# Binding along a strand edge: a minibinder for an Avibacterium lysozyme inhibitor

How does a protein grip a surface made mostly of β-strands? An exposed strand offers backbone hydrogen bonds, but almost any sequence can supply their partners, so the side chains must also suit the aromatic, polar and charged groups nearby. That was the problem posed by our target, the inhibitor of g-type lysozyme from Avibacterium, and put to a 90-residue minibinder. Every structure and binding effect here came from computation, with nothing measured.

The target sequence: MKRLMLPLLGLGALFTLAGCAESSSKTENVPQVVIENQGFIQHYKGKIVGYDFKSYHFKANAGQVVTLTLKTTGDAEAFLFDREGYIYGEPYVLPLSGDHEVRVAQPRNSARKGKSASYELEIKVE

The starting binder: GIYLMSNAREALRALNVSRRTARSFAELLEYYDGEEEGSVEYGKFRLALIPIKIDGEKYLLGELRMKSRPGERYYFIITLKKLLEEFENF

Backbone model:
């Protein structure tokens, strides 16, 4: 299982490049998340050991609501990385459009003991 | 019924998936690396992907279905690269 889930800027398929709009002043140079505000659900099975963690990236728009659900055989926890005020199990309103990262990791005490955890992660965006 | 399709494009056709919906699935799979079991629900459809190996080569066993008709399942075996190409260019 590779931990190489880089914070990808792979928005290639989701980018809508502005055309030659200089004459009309309607140029938009904003990367767009093509998945309008329609919700989706992503589901993953995984396993972590010790201090390892898994990253799951998704694209979504500001104002969409994320709910994470994790079933695990151990002490694994899921959270939105770098999102202030996130509380597991509670719906979270995204503050930004673009790339978002979910991490699955173990608490420090469990990681220090070298424990392993298998899990099923659900990322619901509405 | 259970249907084995030659590729992912044929599954998309069988379920009358729109080109916009197919592209949305490709976008939702942009970060998927093909190393773990996963699924995506979007619109009326669910796509499940299970990593498998055939003669040492990495493939996905894909299952596409309408959420309202769970007994109608369309299976295909495909590489991750080809899956994304077929969904993007559907």
């Amino acid at each position: 299982m590779k931990r190489l889930m880089l914070p990808l800027l792979g928005l290639g398929a989701l980018f809508t490049l502005a055309g030659c709009a200089e004459s009309s002043s309607k140029t938009e140079n904003v990367p767009q998340v093509v998945i309008e505000n329609q919700g989706f659900i992503q589901h993953y099975k995984g396993k972590i050991v010790g201090y390892d963690f898994k990253s799951y990236h998704f694209k979504a728009n500001a104002g969409q609501v994320v709910t994470l659900t994790l079933k695990t055989t151990g002490d694994a926890e899921a959270f939105l990385f770098d999102r202030e005020g996130y509380i597991y199990g509670e719906p979270y309103v995204l503050p930004l459009s673009g790339d978002h990262e979910v991490r699955v990791a173990q608490p420090r005490n469990s990681a220090r003991k070298g424990k392993s955890a298998s899990y099923e992660l659900e990322i619901k965006v509405e | 019924g259970i249907y084995l399709m030659s590729n992912a494009r044929e599954a998309l056709r069988a379920l009358n998936v729109s080109r916009r919906t197919a592209r949305s699935f490709a976008e939702l799979l942009e970060y998927y690396d093909g190393e773990e079991e996963g699924s995506v629900e979007y619109g009326k459809f669910r796509l499940a992907l299970i990593p498998i190996k055939i003669d040492g080569e990495k493939y996905l066993l894909g299952e596409l279905r309408m959420k309202s008709r769970p007994g109608e399942r369309y299976y295909f075996i495909i590489t991750l690269k080809k899956l994304l190409e077929e969904f993007e260019n559907f």

In the starting model, the binder's second strand and the loop before it paired with the backbone of target I41, H43 and K45, while its second helix lay against target I35 and F40. Each round edited the best design so far and was compared with it. Edits always refer to the binder.

## 1. Positions 24 and 27

S24A and E27A together brought a predicted gain in binding. Both second-helix residues had only grazed the target, near its I35. The alanines made no steady contact and the binder shifted, so contacts alone did not explain the gain. Both edits were carried forward.

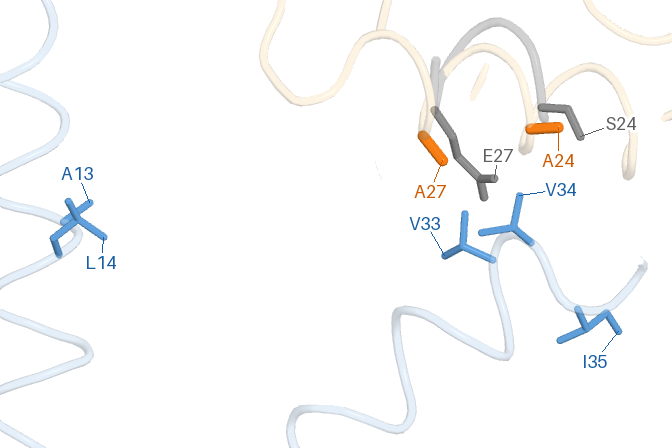
E27A and S24A near target V33, V34 and I35, with old side chains gray, new ones orange and target residues blue. Dashes in these pictures mark polar contacts in a single prediction; the description keeps to bonds found in a majority of the models.

## 2. Positions 39, 40, 41 and 43

As a result of S39L, V40I, E41Y and G43Q, predicted affinity fell sharply. Binder S39 and E41 had paired with the backbone of target H43 and I41. The variant had no reliable bound structure; bulkier side chains may have disturbed the pairing, but no single edit could be blamed.

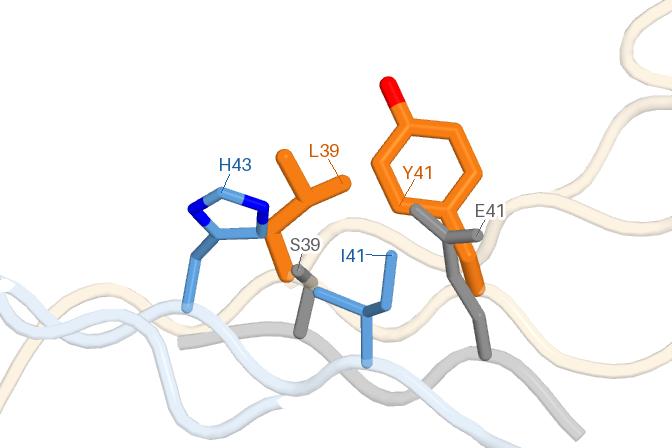
E41Y and S39L beside target I41 and H43.

## 3. Positions 33, 38, 53 and 69

D33N, G38F, K53T and R69N probably tightened binding, according to the model. Only position 38, on the pairing strand, touched the target: glycine had skimmed it, whereas phenylalanine packed against target Q42 and Y44. Binder E36 also moved from target Y44 to hydrogen-bond with target Y56. Covering that surface with a ring was a plausible benefit, though untested alone. All four edits were kept.

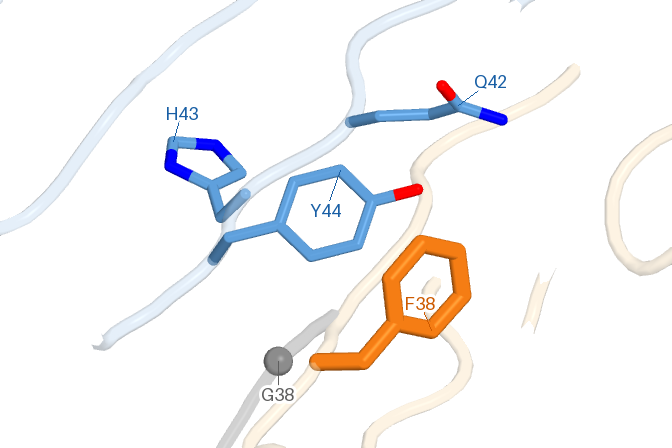
G38F with target Q42, H43 and Y44.

## 4. Positions 20, 24, 32 and 39

For R20F, A24M, Y32F and S39T, the computed consequence was a large loss of binding. Binder T39 kept the backbone bond to target H43, and the other positions had little or no contact before or after. The contacts left this loss unexplained, and the edits were dropped.

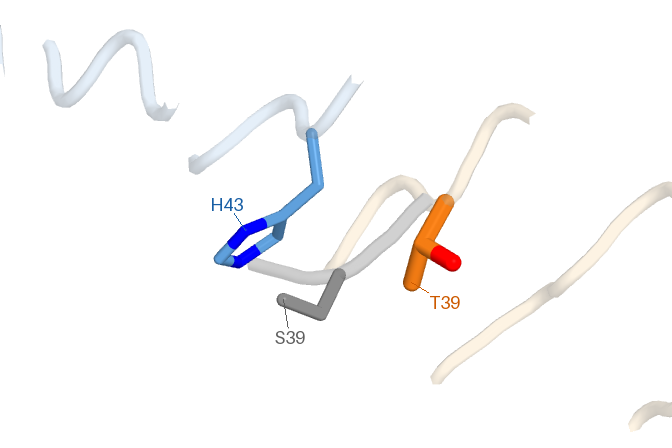
S39T beside target H43.

## 5. Positions 63 and 69

With E63Q and N69R, predicted affinity decreased. Neither the fourth-strand position 63 nor the loop position 69 touched the target steadily in either design, yet the binder shifted. Both edits made it more positive, so an indirect effect on charge or fold was possible.

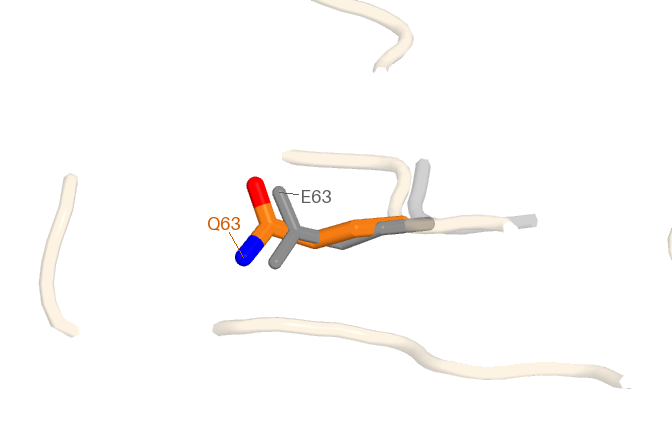
E63Q, with no target residue close enough to be drawn.

## 6. Positions 28 and 45

L28N and F45Y were predicted to leave the binder holding about as tightly. In the second helix, asparagine gave up leucine's contact with target I35, stayed against target F40 and added a hydrogen bond to target Q42. Position 45 made no steady contact. Polar bonding may have offset lost packing; neither edit was retained.

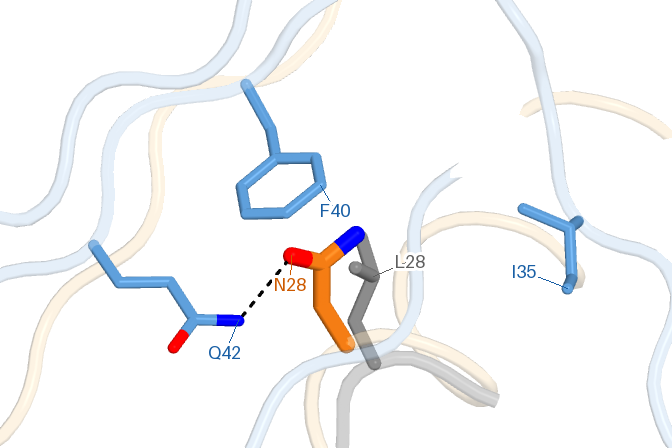
L28N among target I35, F40 and Q42.

## 7. Positions 31 and 38

Y31I and F38L meant a large loss in modelled binding. The binder's loop residue Y31 had lain against target H57, F58 and K59 and hydrogen-bonded to target D99. Isoleucine, shorter and without a hydroxyl, reached only H57 and F58. Binder L38 still touched target Q42 and Y44, but binder E36 lost its bond to target Y56. Removing either ring could have mattered.

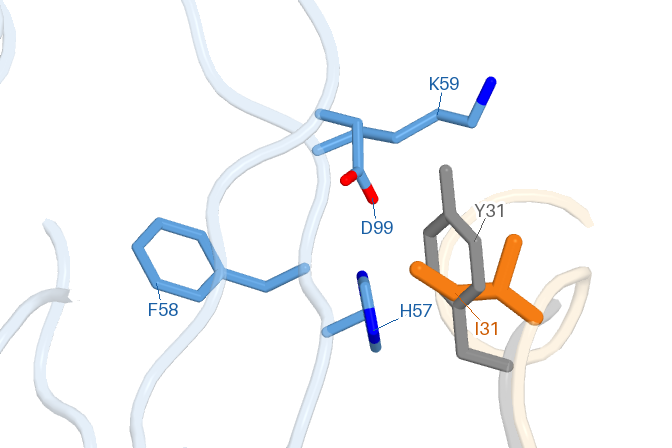
Y31I with target H57, F58, K59 and D99.

## 8. Positions 27 and 28

As a result of A27V and L28N, predicted affinity increased. Alanine had hardly reached the target, whereas valine packed against target N37 and K59. Binder N28 hydrogen-bonded to target N37 and Q42 while resting on target F40. Since L28N had been part of a neutral pair in round 6, the gain likely came from valine or from these helix neighbours cooperating. Both edits joined the best design so far.

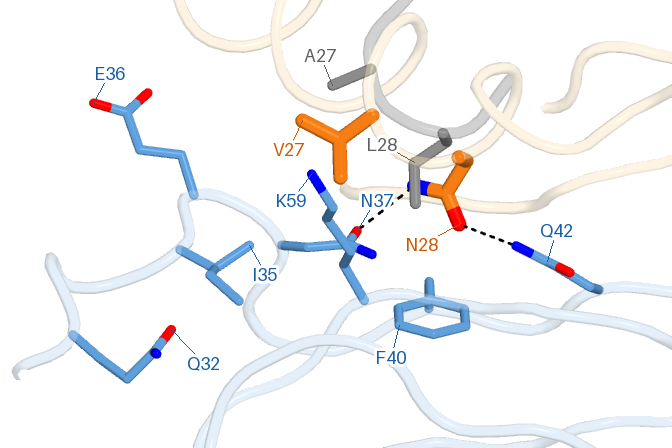
L28N and A27V near target N37, F40, Q42 and K59.

## 9. Positions 36 and 39

E36L and S39L probably left the binder much more weakly bound, by the calculation. Leucine could not reproduce binder E36's hydrogen bond to target Y56 and lay on target Y44 instead. Binder L39 gained packing on target F15 and H43, but the binder shifted and its E37 lost the backbone bond to target K45. Added hydrophobic contact apparently did not repay the lost polar bonds.

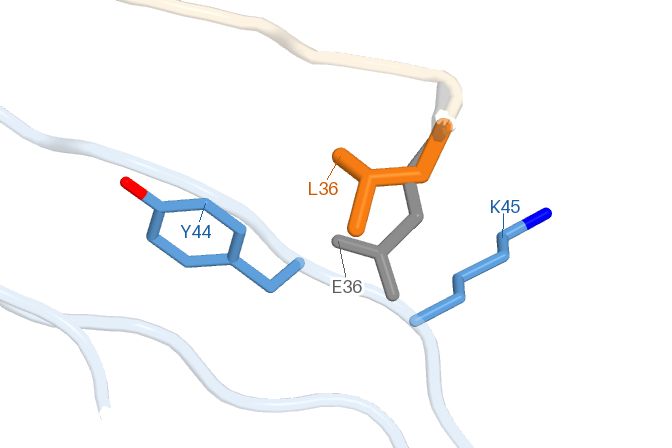
E36L near target Y44 and K45, with the old binder laid onto the new pose.

## 10. Positions 23, 36, 37 and 41

The computed effect of R23S, E36D, E37Q and E41M was a loss of binding. Binder R23's salt bridge to target E36 disappeared, as did binder E37's to target K45. Binder D36 found target K54 but made no hydrogen bond to target Y56. The strand's backbone pairing survived a shift in pose, suggesting that side-chain interactions mattered too.

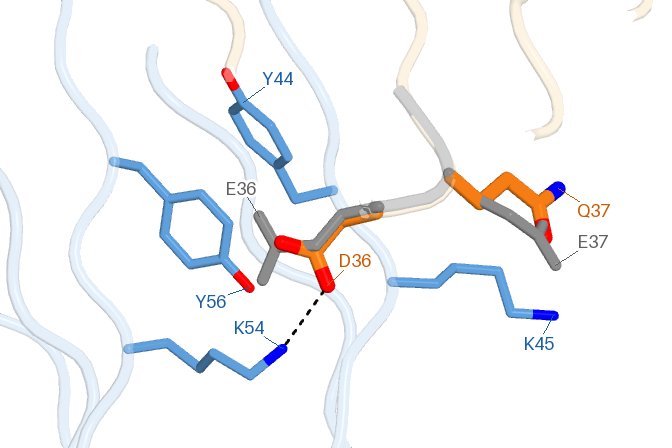
E36D and E37Q near target K45, K54 and Y56, with the old binder laid onto the new pose.

## 11. Positions 27, 28, 38 and 50

Following V27E, N28L, F38V and I50E, predicted affinity dropped. Binder positions 27 and 28 traded their contacts with target N37 for target I35, and the smaller V38 reached target Y44 but not Q42. Position 50 stayed off the interface. Undoing contacts gained earlier was a plausible cause.

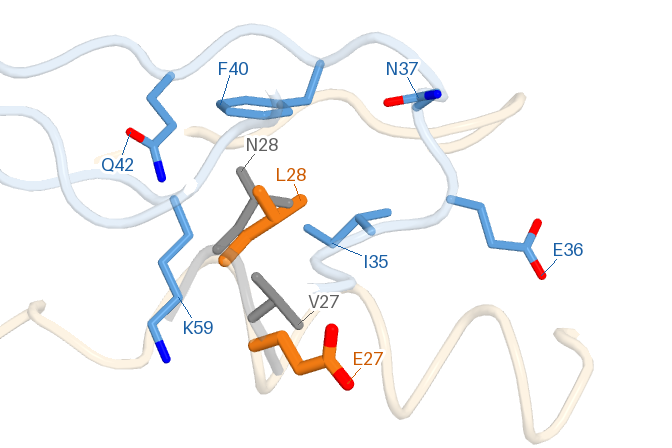
N28L and V27E near target I35, N37, F40 and K59.

## 12. Positions 31, 37, 38 and 39

Y31H, E37S, F38W and S39L were predicted to loosen binding greatly. The edits replaced the tyrosine reaching target D99, the glutamate paired with target K45 and two residues of the pairing strand. No dependable complex emerged, so the new contacts were unknown.

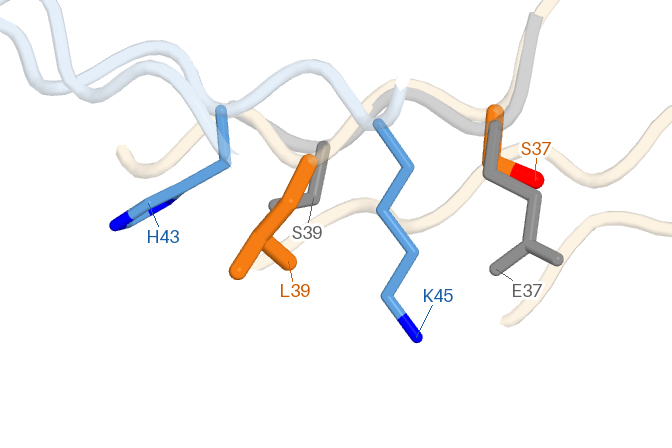
E37S and S39L near target H43 and K45, with the variant laid onto the earlier design's pose.

## 13. Positions 28, 31, 36 and 38

N28A, Y31E, E36Q and F38H added up to a large predicted loss. The model could not place this binder with confidence. Alanine lacked the amide that had bonded to target N37 and Q42, and glutamate at 31 might have been repelled by target D99, but these remained conjectures.

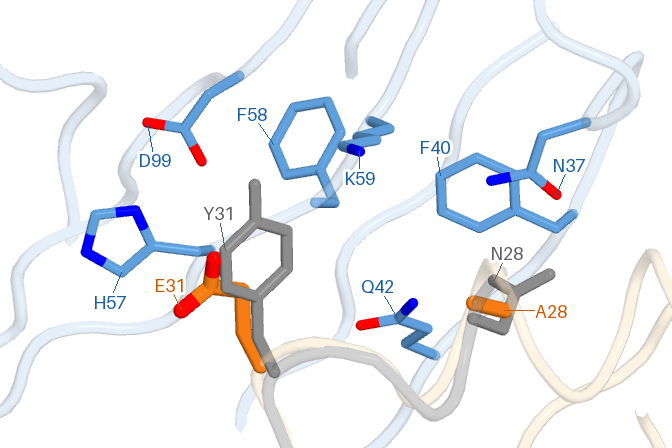
Y31E and N28A near target N37, Q42, H57 and D99, with the variant laid onto the earlier design's pose.

## 14. Positions 36, 37, 38 and 42

As a result of E36Q, E37T, F38H and Y42W, computed affinity decreased steeply. The original residues had spanned the site, from target Y56 and K45 to target N37 and Q38. Again the bound arrangement was uncertain. Removing both acids near the target's lysines may have contributed.

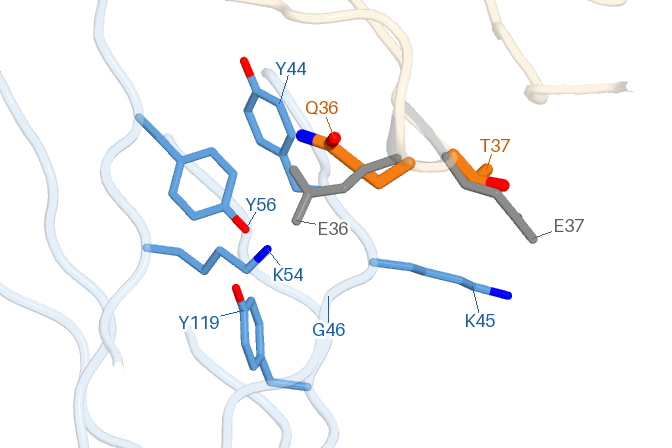
E36Q and E37T near target K45, K54 and Y56, with the variant laid onto the earlier design's pose.

## 15. Positions 28 and 38

N28Y and F38L probably weakened binding a great deal, the model indicated. Tyrosine kept target F40 and the backbone-mediated bond to target Q42, but lost asparagine's other hydrogen bonds. Binder L38 retained its partners, while binder V40 came away from target Q42. F38L had also featured in round 7's large loss, which raised suspicion without isolating it.

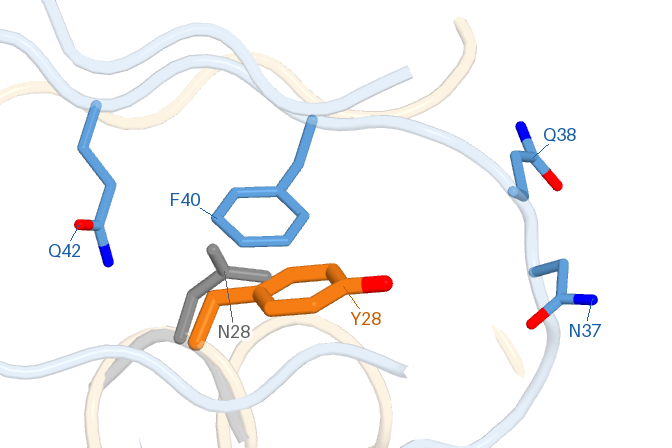
N28Y among target N37, Q38, F40 and Q42.

## 16. Positions 30 and 32

For E30K and Y32F, the modelled outcome was a loss of binding. Binder E30, in the second helix, had formed a salt bridge with target K59. Lysine put like charges there and made no steady contact, and the binder shifted. Position 32 only brushed target Y44 either way, making the charge reversal the likelier cause.

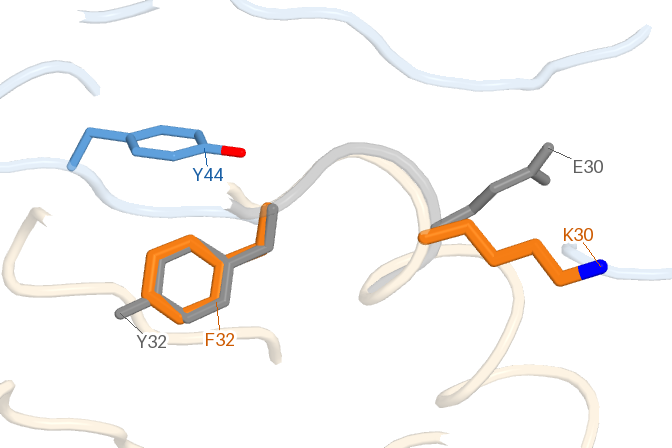
E30K and Y32F with target Y44, the old binder laid onto the new pose.

## 17. Positions 28, 38, 69 and 88

With N28A, F38V, N69D and E88K, predicted affinity declined. Binder A28 lost the hydrogen bond to target N37, and binder V38 no longer covered target Q42. Positions 69 and 88 made no steady contact. The binder shifted and lost its Y31 bond to target D99 and its E37 backbone bond to target K45, suggesting that the smaller side chains unsettled the wider interface.

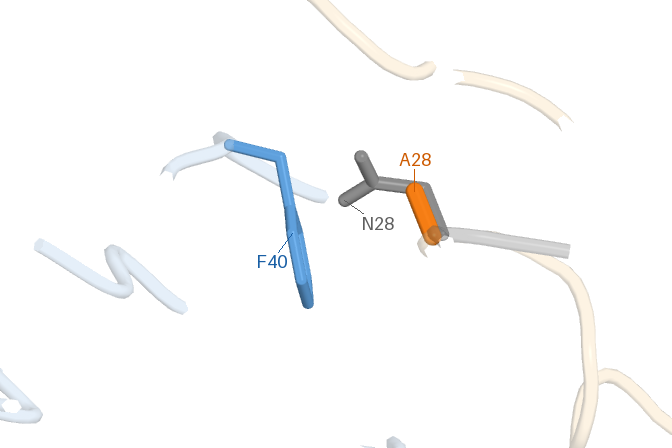
N28A beside target F40, with the old binder laid onto the new pose.

## 18. Positions 31 and 41

Y31Q and E41F were expected to leave the binder less tightly bound. Of the tyrosine's partners, glutamine kept only target H57. Binder F41 preserved the backbone bond to target I41 but no longer packed against it, so a larger hydrophobic side chain bought no extra contact. Either loss could have contributed.

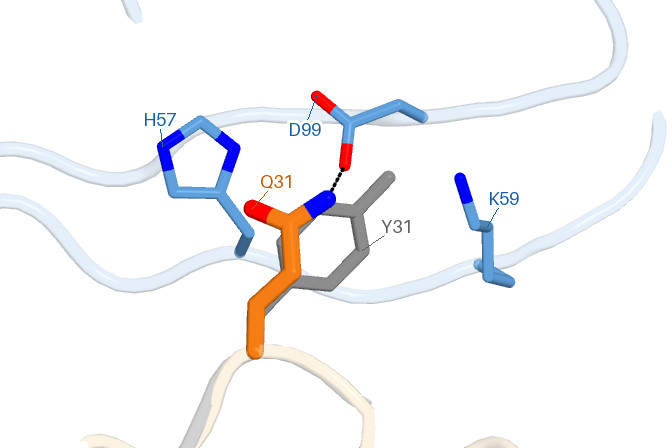
Y31Q near target H57, K59 and D99, with the old binder laid onto the new pose.

## 19. Positions 30 and 32

E30G and Y32I produced a large loss in computed binding. Glycine removed the salt bridge to target K59, and binder I32 scarcely met target Y44. The binder shifted, breaking the hydrogen bonds from its Y31 to target D99 and from its E36 to target Y56. Glycine may also have loosened the helix end leading into that loop.

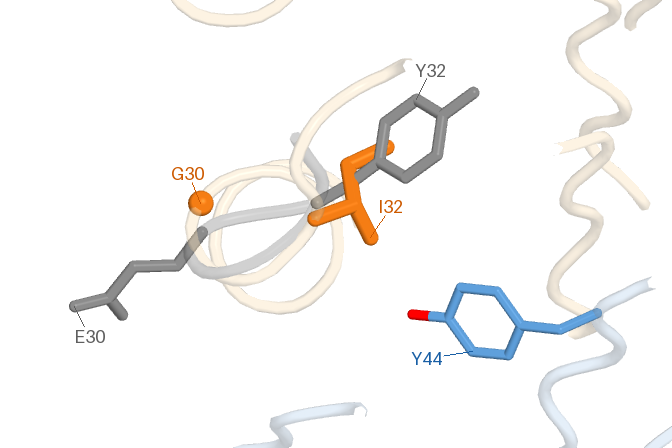
E30G and Y32I with target Y44, the old binder laid onto the new pose.

## What this target wants

The best design overall came from round 8 and differed from the start by S24A, E27V, L28N, D33N, G38F, K53T and R69N. It was predicted to bind far better than the starting binder, with a confidently modelled interface.

The final sequence: GIYLMSNAREALRALNVSRRTARAFAVNLEYYNGEEEFSVEYGKFRLALIPITIDGEKYLLGELRMKSNPGERYYFIITLKKLLEEFENF

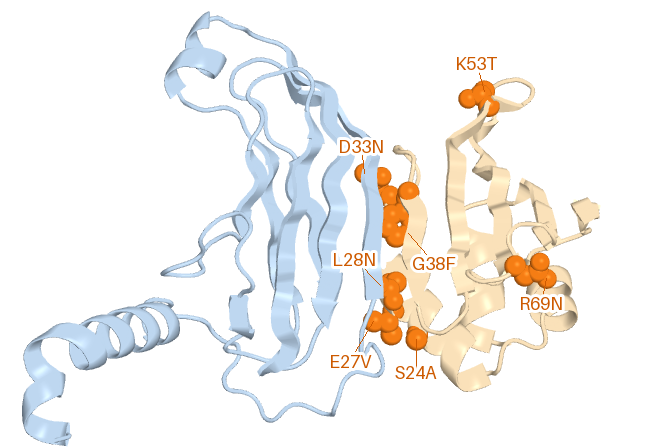
The whole final complex, with the target pale blue, the binder pale orange and side chains that differ from the start as orange spheres.

Because edits came in groups, preferences at single positions remained inferences. The predictions favored backbone pairing of binder E37, S39 and E41 with target K45, H43 and I41, flanked by aromatic rings: binder F38 over target Q42 and Y44, and binder Y31 against target H57, F58 and K59, its hydroxyl reaching target D99.

In the helix, they favored a compact hydrophobic valine at 27 together with a hydrogen-bonding asparagine at 28, facing target N37 and Q42. They also favored complementary charges, with binder E30 and E37 meeting target K59 and K45 and binder R23 meeting target E36, plus a glutamate at binder 36 to bond with target Y56.

The predictions argued against replacing the rings at binder positions 31 and 38, removing those acids, or enlarging the serine at 39. Every variant that did so, always alongside other edits, was computed to bind less well.